Scientist: The target is a GeoRSP system PqqD family protein from Desulfuromonadia.

Target sequence: MKKVFRNPDVMWREEEDSLLEASAGLEKGNDVTEVGTSLLFSDGIMITLNLMGTEIWKICDGRTVEEIIDSLLADFEVERAVLSQDVHSFLQDLEQKGFIFYG

Starting nanobody: QVQLQESGGGLVQAGGSLRLSCAASERLSSFDLMGWYRQAPGKEREFVATISRGGTTKYADSVKGRFTISRDNAKNTVYLQMNSLKPEDTAVYYCAALRSKKYGDVAYWGQGTQVTVSS

Predicted starting complex, target first:
């Protein structure tokens, strides 16, 4: 079973929402439905994560994908099938961008 | 990986024109927003212009009427036409693209192209 790790070379921080918008450098107009909670940066890519994305990112600490899903189900009222699809998609995207790796 | 490559910068006299290009390694329709930002020495990076997937444009007040953002989807390229240039437009110009995701937004940046406007 593969374990999920944050890449230690990724620069990141949790920020208040207004600082995250200024740090990202992009104005999104009226398309923003949720304000960012953390900022990740590596290799010319900036990712602003909302609340759920931040929680997932923070628990990429060597646990498995299933353990990440179990932890989120304990804290959030969401259906497992929906959460599992979304978590796998999110982690695949982060892995492709070099923000996490599997061990 | 997404790559953005700016070109078209250079030295130009005040009142002149330049056209910047930003070639993307992916189709422009894969991004929710693309645009141009600039940074002068010792200053913060500032918004210049954006164009949404649907073609809606937005401009900083300082460039309205002088700059025009456009795109060519067939060439995966976004342009910034800069007319009536002033010395205060001197900066490194960066192309940026944004893709919205369920758990956040991803912003991609080019390496920048220098624009210098001499008086």
């Amino acid at each position: 079973m593969k374990k999920v790790f944050r890449n230690p070379d990724v620069m990141w921080r949790e920020e208040e929402d207004s600082l995250l918008e200024a740090s990202a450098g992009l104005e999104k107009g009226n398309d923003v439905t949720e304000v960012g909670t953390s900022l990740l940066f590596s290799d010319g890519i900036m990712i602003t994560l909302n609340l759920m994305g931040t929680e997932i990112w923070k628990i990429c600490d060597g646990r498995t994908v299933e353990e990440i899903i179990d932890s989120l189900l304990a804290d959030f009222e969401v259906e497992r099938a929906v959460l599992s699809q979304d978590v796998h998609s999110f982690l695949q995207d982060l892995e492709q961008k070099g923000f996490i790796f599997y061990g | 990986q997404v790559q953005l490559q700016e070109s078209g910068g250079g030295l130009v006299q005040a009142g002149g024109s330049l056209r910047l290009s930003c070639a993307a390694s992916e189709r422009l329709s894969s991004f929710d927003l693309m645009g141009w930002y600039r940074q002068a020495p010792g200053k913060e990076r500032e918004f210049v212009a954006t164009i949404s997937r649907g073609g809606t444009t937005k401009y900083a007040d300082s460039v309205k009427g002088r700059f025009t953002i456009s795109r060519d989807n067939a060439k995966n390229t976004v342009y910034l036409q800069m007319n009536s240039l002033k010395p205060e437009d001197t900066a490194v110009y960066y192309c940026a693209a944004l893709r919205s995701k369920k758990y956040g937004d991803v912003a991609y940046w080019g390496q920048g192209t220098q624009v210098t406007v001499s008086s």

All structures and binding effects discussed here are computed rather than measured.

The first trial is Ala107Thr, numbering sequentially along each chain. This CDR3 alanine shares a backbone hydrogen bond with target Met46. Is binding preserved?

Colleague: Preserved and greatly improved, the predictions say, so this becomes the parent, the design that substitutions build on. Threonine keeps the bond and also rests against target Met46. Its branched side chain probably suits pairing with a target strand.

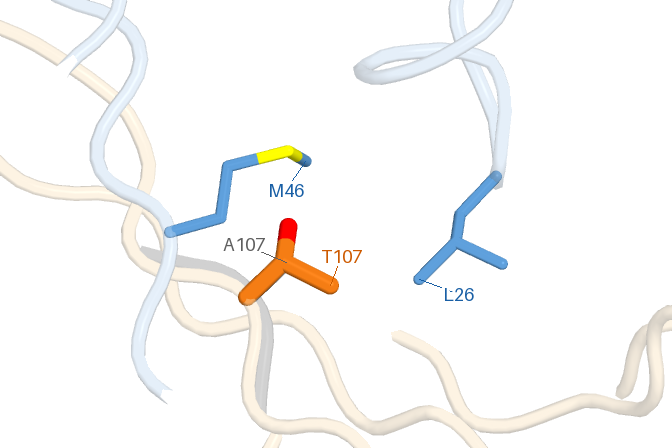
Ala107Thr, with the old side chain gray, the new one orange, and target Leu26 and Met46 blue. The close-ups each come from a single predicted structure, whose polar contacts are dashed; the discussion ignores those that don't recur across predictions.

Scientist: Leu33 in CDR1 touches target Leu26 and Glu27. Could you help me understand how Leu33Glu affects recognition?

Colleague: Predicted recognition is essentially the same, so the parent stays. Glutamate finds no steady partner and the pose shifts. The binder's N-terminus gains contacts with target Gln96, perhaps offsetting losses at target Lys28 and Ile47.

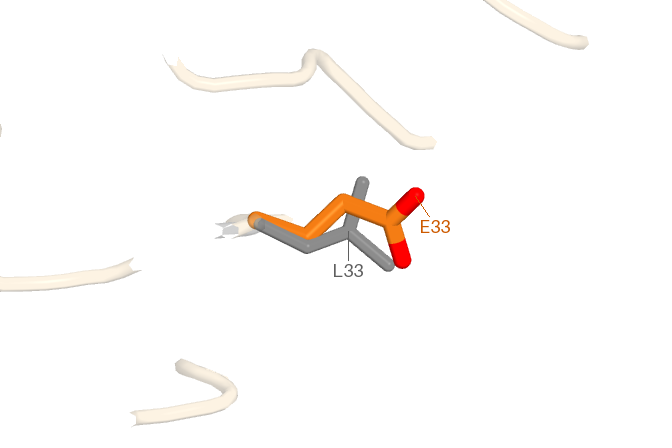
Leu33Glu, with the old binder overlaid on the new pose and no target residue near enough to draw.

Scientist: Tyr108 in CDR3 lies against target Ile45. How would you characterise the impact of Tyr108Phe on the bound state?

Colleague: The modelled bound state is destabilised, so tyrosine stays. Phenylalanine touches target Ile45 and Lys97, but the pose shifts and binder Asp105 loses its salt bridge to target Lys28, which may be the cost.

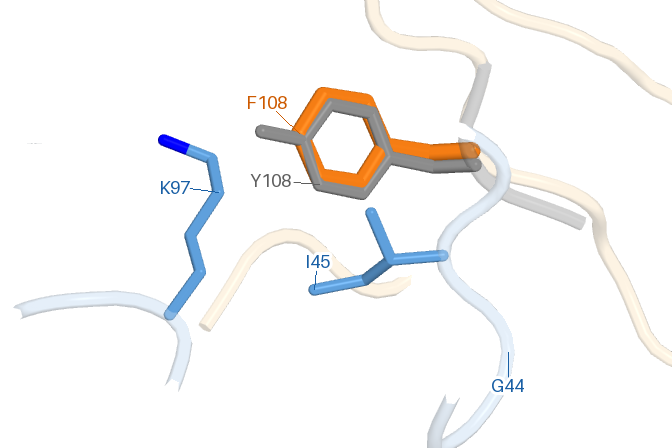
Tyr108Phe with target Gly44, Ile45 and Lys97.

Scientist: Now Leu33Glu, replacing the leucine beside target Leu26 and Glu27, comes with Ser100Arg, at a CDR3 position without steady contacts. Is binding preserved?

Colleague: It is predicted to improve, and both substitutions enter the parent. Neither new residue holds a steady contact, and the pose shifts, breaking binder Asp105's salt bridge, so the contacts don't explain the gain. Since Leu33Glu alone changes little, arginine probably contributes, by itself or in combination.

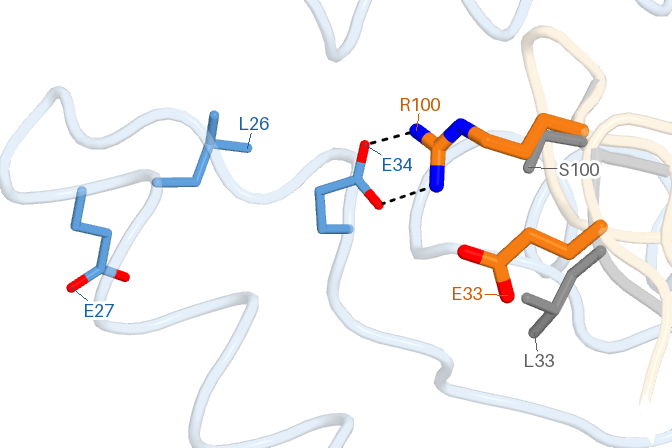
Leu33Glu and Ser100Arg with target Leu26, Glu27 and Glu34.

Scientist: In this parent, Tyr108 still touches target Ile45. What does Tyr108Phe do to recognition here?

Colleague: Recognition looks essentially the same in the prediction, and the parent is kept. Phenylalanine again meets target Ile45 and Lys97. This parent already lacks the salt bridge to target Lys28, which may be why the same substitution is now tolerated.

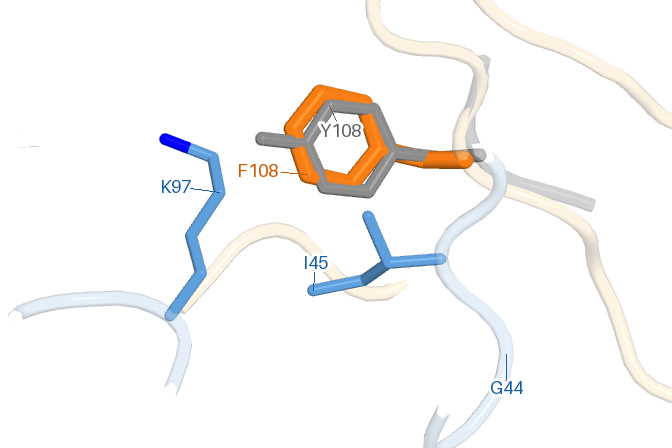
Tyr108Phe beside target Gly44, Ile45 and Lys97.

Scientist: In CDR3, Arg100 has no steady partner, while Asp105 pairs its backbone with target Thr48. How do Arg100Thr and Asp105Ser affect the bound state?

Colleague: It is predicted to be destabilised, so neither is kept. Serine retains the backbone bond and threonine makes no steady contact, leaving no obvious structural cause. Losing arginine may matter, but this trial cannot separate the two substitutions.

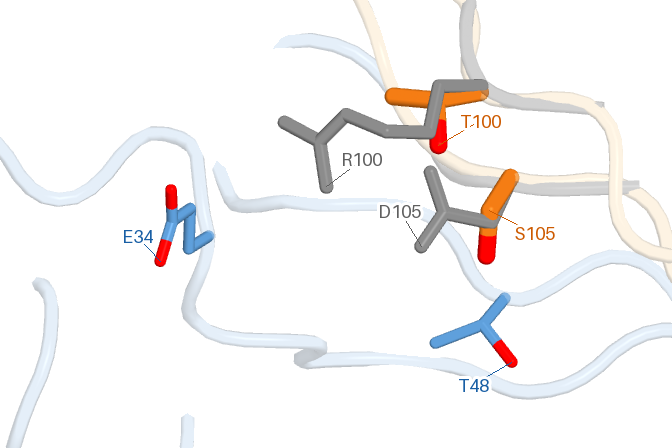
Asp105Ser and Arg100Thr with target Glu34 and Thr48.

Scientist: Arg100Glu reverses that unpartnered charge, and Tyr108Trp enlarges the ring against target Ile45. Is binding preserved with both?

Colleague: No, predicted binding is reduced, and the parent stands. In a shifted pose, glutamate hydrogen-bonds to target Ser89 but sits near the negative target Asp93. Tryptophan trades target Ile45 for Asp93 and Lys97, and binder Thr107 loses its backbone bond to target Met46. Charge repulsion and disrupted strand pairing could both contribute.

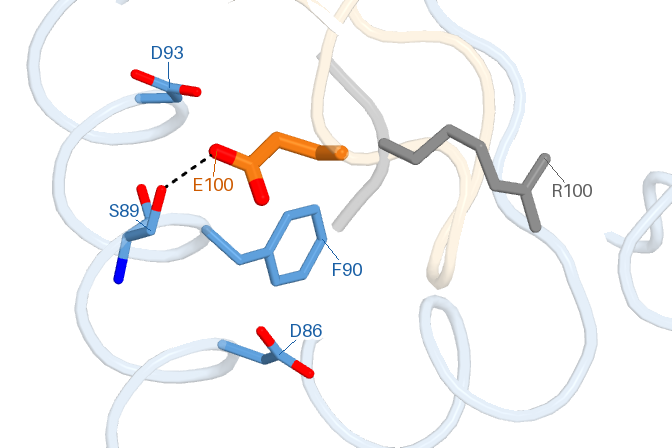
Arg100Glu with target Asp86, Ser89, Phe90 and Asp93, the old binder overlaid on the new pose.

Scientist: Lys102 in CDR3 forms a salt bridge with target Asp86 and a backbone hydrogen bond to target Asn50. How does Lys102Thr affect recognition?

Colleague: Predicted recognition suffers, so lysine stays. Threonine keeps the backbone bond but loses the salt bridge, and neighbouring binder Tyr103 moves from target Met52, Gly53 and Ile56 toward Leu49 and Asp93. The long, positive lysine probably both attracts the target's acid and helps position that ring.

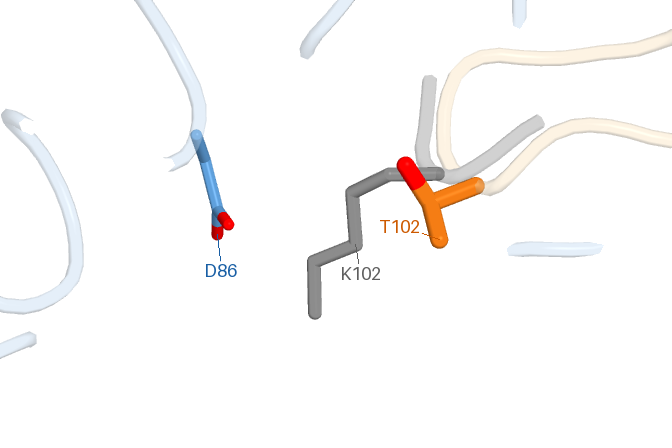
Lys102Thr with target Asp86.

Scientist: Also in CDR3, Lys101 sits near target Lys97, and Val106 touches target Ile47 and Lys97. What is the impact of Lys101Gly with Val106Thr on the bound state?

Colleague: The computed bound state is stabilised, making this the parent. Glycine has no steady contact and removes a close pairing of positive charges. Threonine stays against target Ile47 and hydrogen-bonds to target Lys97. Either substitution, or both, could account for the gain.

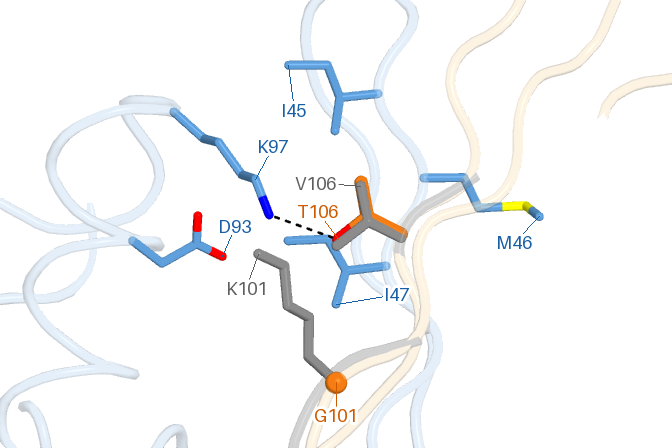
Val106Thr and Lys101Gly with target Ile45, Met46, Ile47, Asp93 and Lys97.

Scientist: Asp105Tyr changes the residue paired with target Thr48, and Tyr108Asp replaces the ring on target Ile45. Is binding preserved in that variant?

Colleague: No, it is predicted to fall sharply, and both are dropped. The new tyrosine keeps the backbone bond and leans on target Thr48, but the aspartate has no steady contact. Binder Arg100 gains a salt bridge to target Glu34, while binder Lys102 loses its own. That loss and the uncovering of hydrophobic target Ile45 are plausible causes.

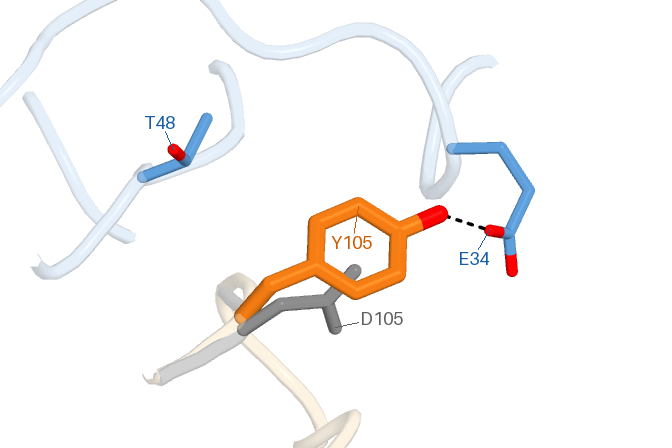
Asp105Tyr with target Glu34 and Thr48.

Scientist: Tyr103 in CDR3 pairs its backbone with target Asn50 and nestles among target Met52, Gly53, Ile56, Asp86, Val87 and Phe90. Binder Thr106 contacts target Ile47 and Lys97. What happens to recognition with Tyr103Asn and Thr106Met?

Colleague: It suffers badly in the prediction, so the parent remains. The variant cannot be placed reliably enough to describe its contacts. A small, polar asparagine probably suits that largely hydrophobic pocket between helices poorly, though methionine may share the blame.

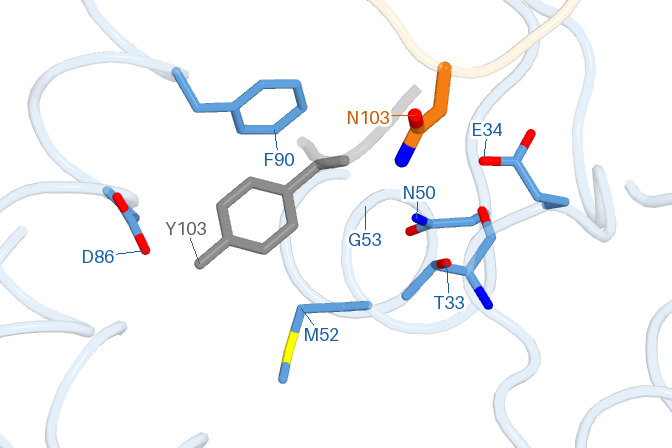
Tyr103Asn overlaid on the parent's pose, with target Thr33, Glu34, Asn50, Met52, Gly53, Asp86 and Phe90.

Scientist: Lys102Ser replaces the partner of target Asp86, while Tyr103Phe takes the hydroxyl off the pocket ring. How would you characterise the bound state?

Colleague: It is modelled as destabilised, so neither carries forward. Serine hydrogen-bonds to target Asp86, and phenylalanine keeps the pocket contacts and adds target Leu83. A neutral hydrogen bond may be a poor replacement for the salt bridge, although the ring's missing hydroxyl could also count.

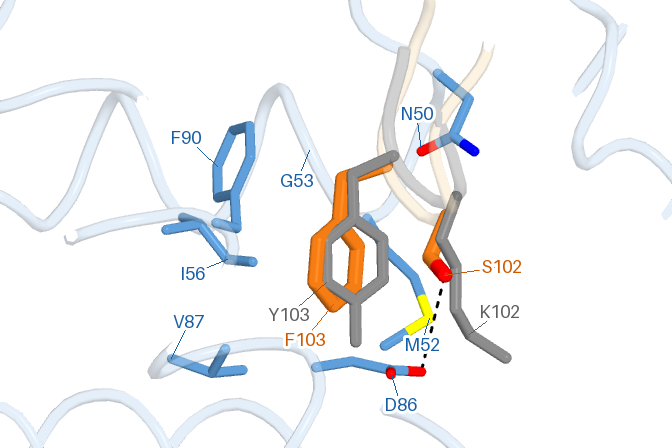
Tyr103Phe and Lys102Ser with target Asn50, Met52, Gly53, Ile56, Asp86, Val87 and Phe90.

Scientist: Gly104 in CDR3 only grazes target Thr48, Leu49 and Asn50. Is binding preserved with Gly104Phe?

Colleague: No, predicted binding is greatly reduced, and glycine stays. The binder adopts a different pose, with the new ring in the pocket that holds Tyr103 in the parent. Despite the ring's extensive contacts, this suggests that the parent's arrangement cannot accommodate such bulk here.

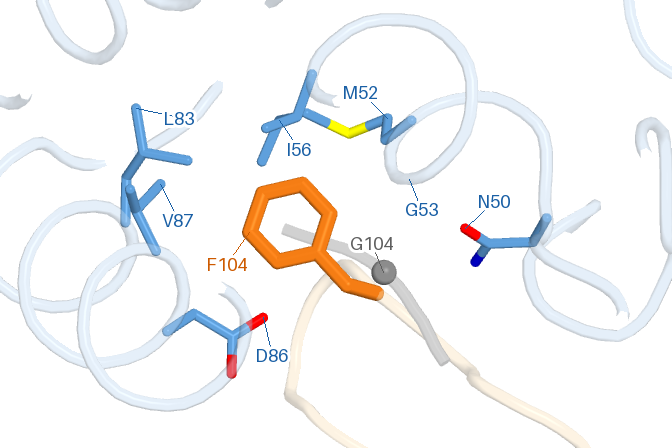
Gly104Phe with target Asn50, Met52, Gly53, Ile56, Leu83, Asp86 and Val87, the old binder overlaid on the new pose.

Scientist: Could you explain how Tyr103Leu, which replaces the ring in that pocket, affects recognition?

Colleague: Computed recognition is about the same, and the parent keeps tyrosine. Leucine holds the backbone bond and touches only target Met52 and Phe90, while binder Thr106 loses contact with target Ile47. A hydrophobic side chain covering part of the pocket seems sufficient.

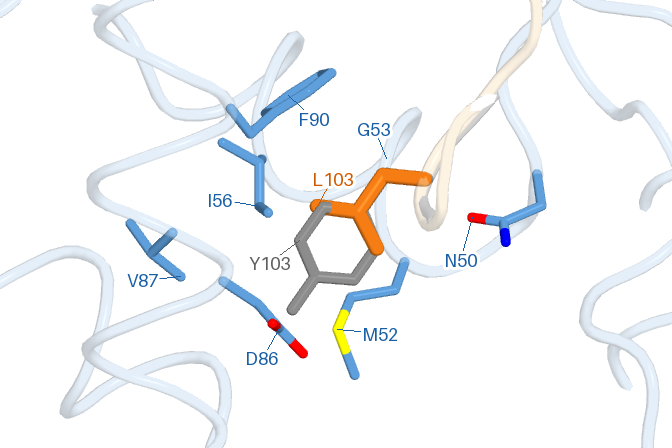
Tyr103Leu with target Asn50, Met52, Gly53, Ile56, Asp86, Val87 and Phe90.

Scientist: Binder Thr107 lies against target Met46 and pairs with its backbone. What does Thr107Leu do to the bound state?

Colleague: It is expected to destabilise it, so threonine stays. Leucine keeps both interactions in a shifted pose, so the contacts alone give no explanation. Threonine branches right next to the backbone, which may favor a strand shape more than alanine or leucine does.

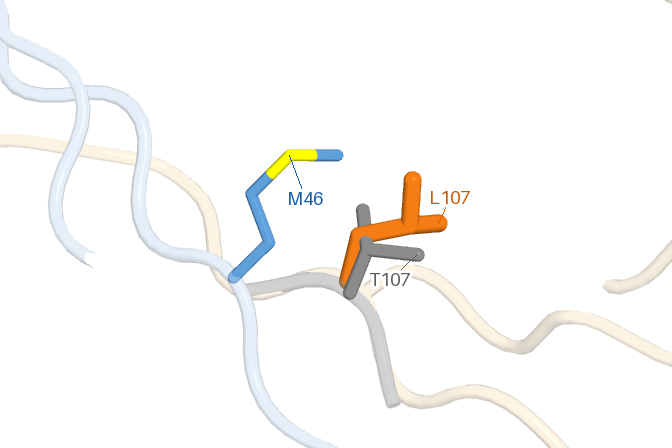
Thr107Leu with target Met46.

Scientist: Tyr103Phe alters the pocket ring, and Thr106Val replaces the residue hydrogen-bonded to target Lys97. Is binding preserved with the pair?

Colleague: No, computed binding is reduced, and the parent is unchanged. Phenylalanine again adds target Leu83, while valine touches target Ile47 and Lys97 without the hydrogen bond. Either missing hydroxyl could be responsible, since neither substitution appears alone.

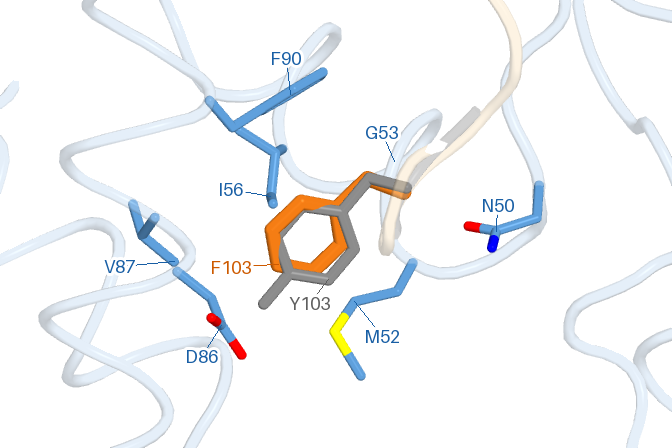
Tyr103Phe with target Asn50, Met52, Gly53, Ile56, Asp86, Val87 and Phe90.

Scientist: Binder Gly104 skims target Thr48 through Asn50, and binder Thr106 meets target Ile47 and Lys97. How do Gly104Tyr and Thr106Trp affect recognition?

Colleague: Predicted recognition suffers greatly, and neither is kept. Both rings contact target Ile47 and Asp93, among others, but the binder's framework Trp109 loses its backbone bond to target Gly44. The added bulk probably strains the strand pairing.

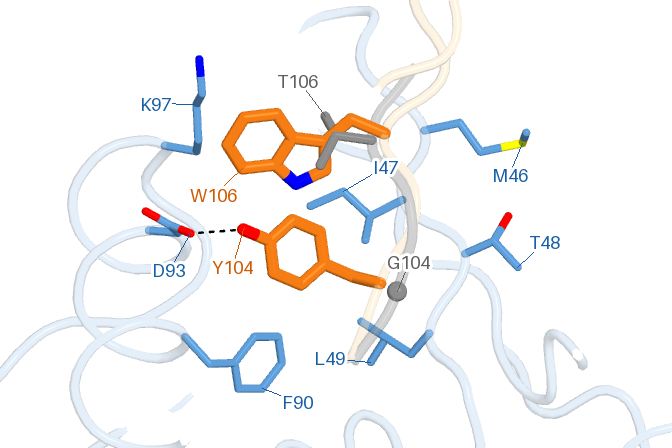
Thr106Trp and Gly104Tyr with target Met46, Ile47, Thr48, Leu49, Phe90, Asp93 and Lys97.

Scientist: Which design ranks highest overall?

Colleague: The one carrying Leu33Glu, Ser100Arg, Lys101Gly, Val106Thr and Ala107Thr. It is predicted to bind far better than the start, with a confidently modelled interface.

Its sequence: QVQLQESGGGLVQAGGSLRLSCAASERLSSFDEMGWYRQAPGKEREFVATISRGGTTKYADSVKGRFTISRDNAKNTVYLQMNSLKPEDTAVYYCAALRRGKYGDTTYWGQGTQVTVSS

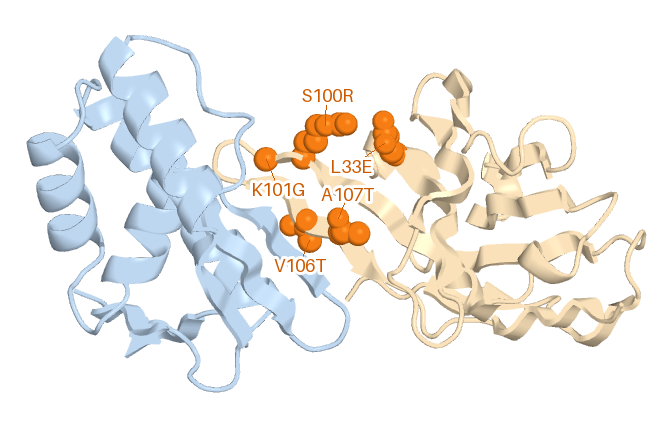
The whole final complex, with the target pale blue, the binder pale orange and side chains that differ from the start as orange spheres.

Scientist: What does this target want from a binder?

Colleague: The predictions favor a CDR3 that runs along the target's strand, with binder positions 103, 105, 107 and framework 109 pairing their backbones with target Asn50, Thr48, Met46 and Gly44. Threonine at 107 gives the clearest single gain. They also favor lysine at 102 for target Asp86, tyrosine or leucine at 103 for the hydrophobic pocket, and tyrosine at 108 against target Ile45, where tolerance of phenylalanine depends on the parent.

Arginine at 100, glycine at 101 and threonine at 106 are favored too, though only on evidence from paired substitutions. The predictions argue against replacing Gly104 with a bulky ring, giving up the salt bridge at 102, or disturbing the backbone pairing. With less certainty about the individual cause, they also discourage small polar residues at 103 and 108 and like charges near target Asp93 or Lys97.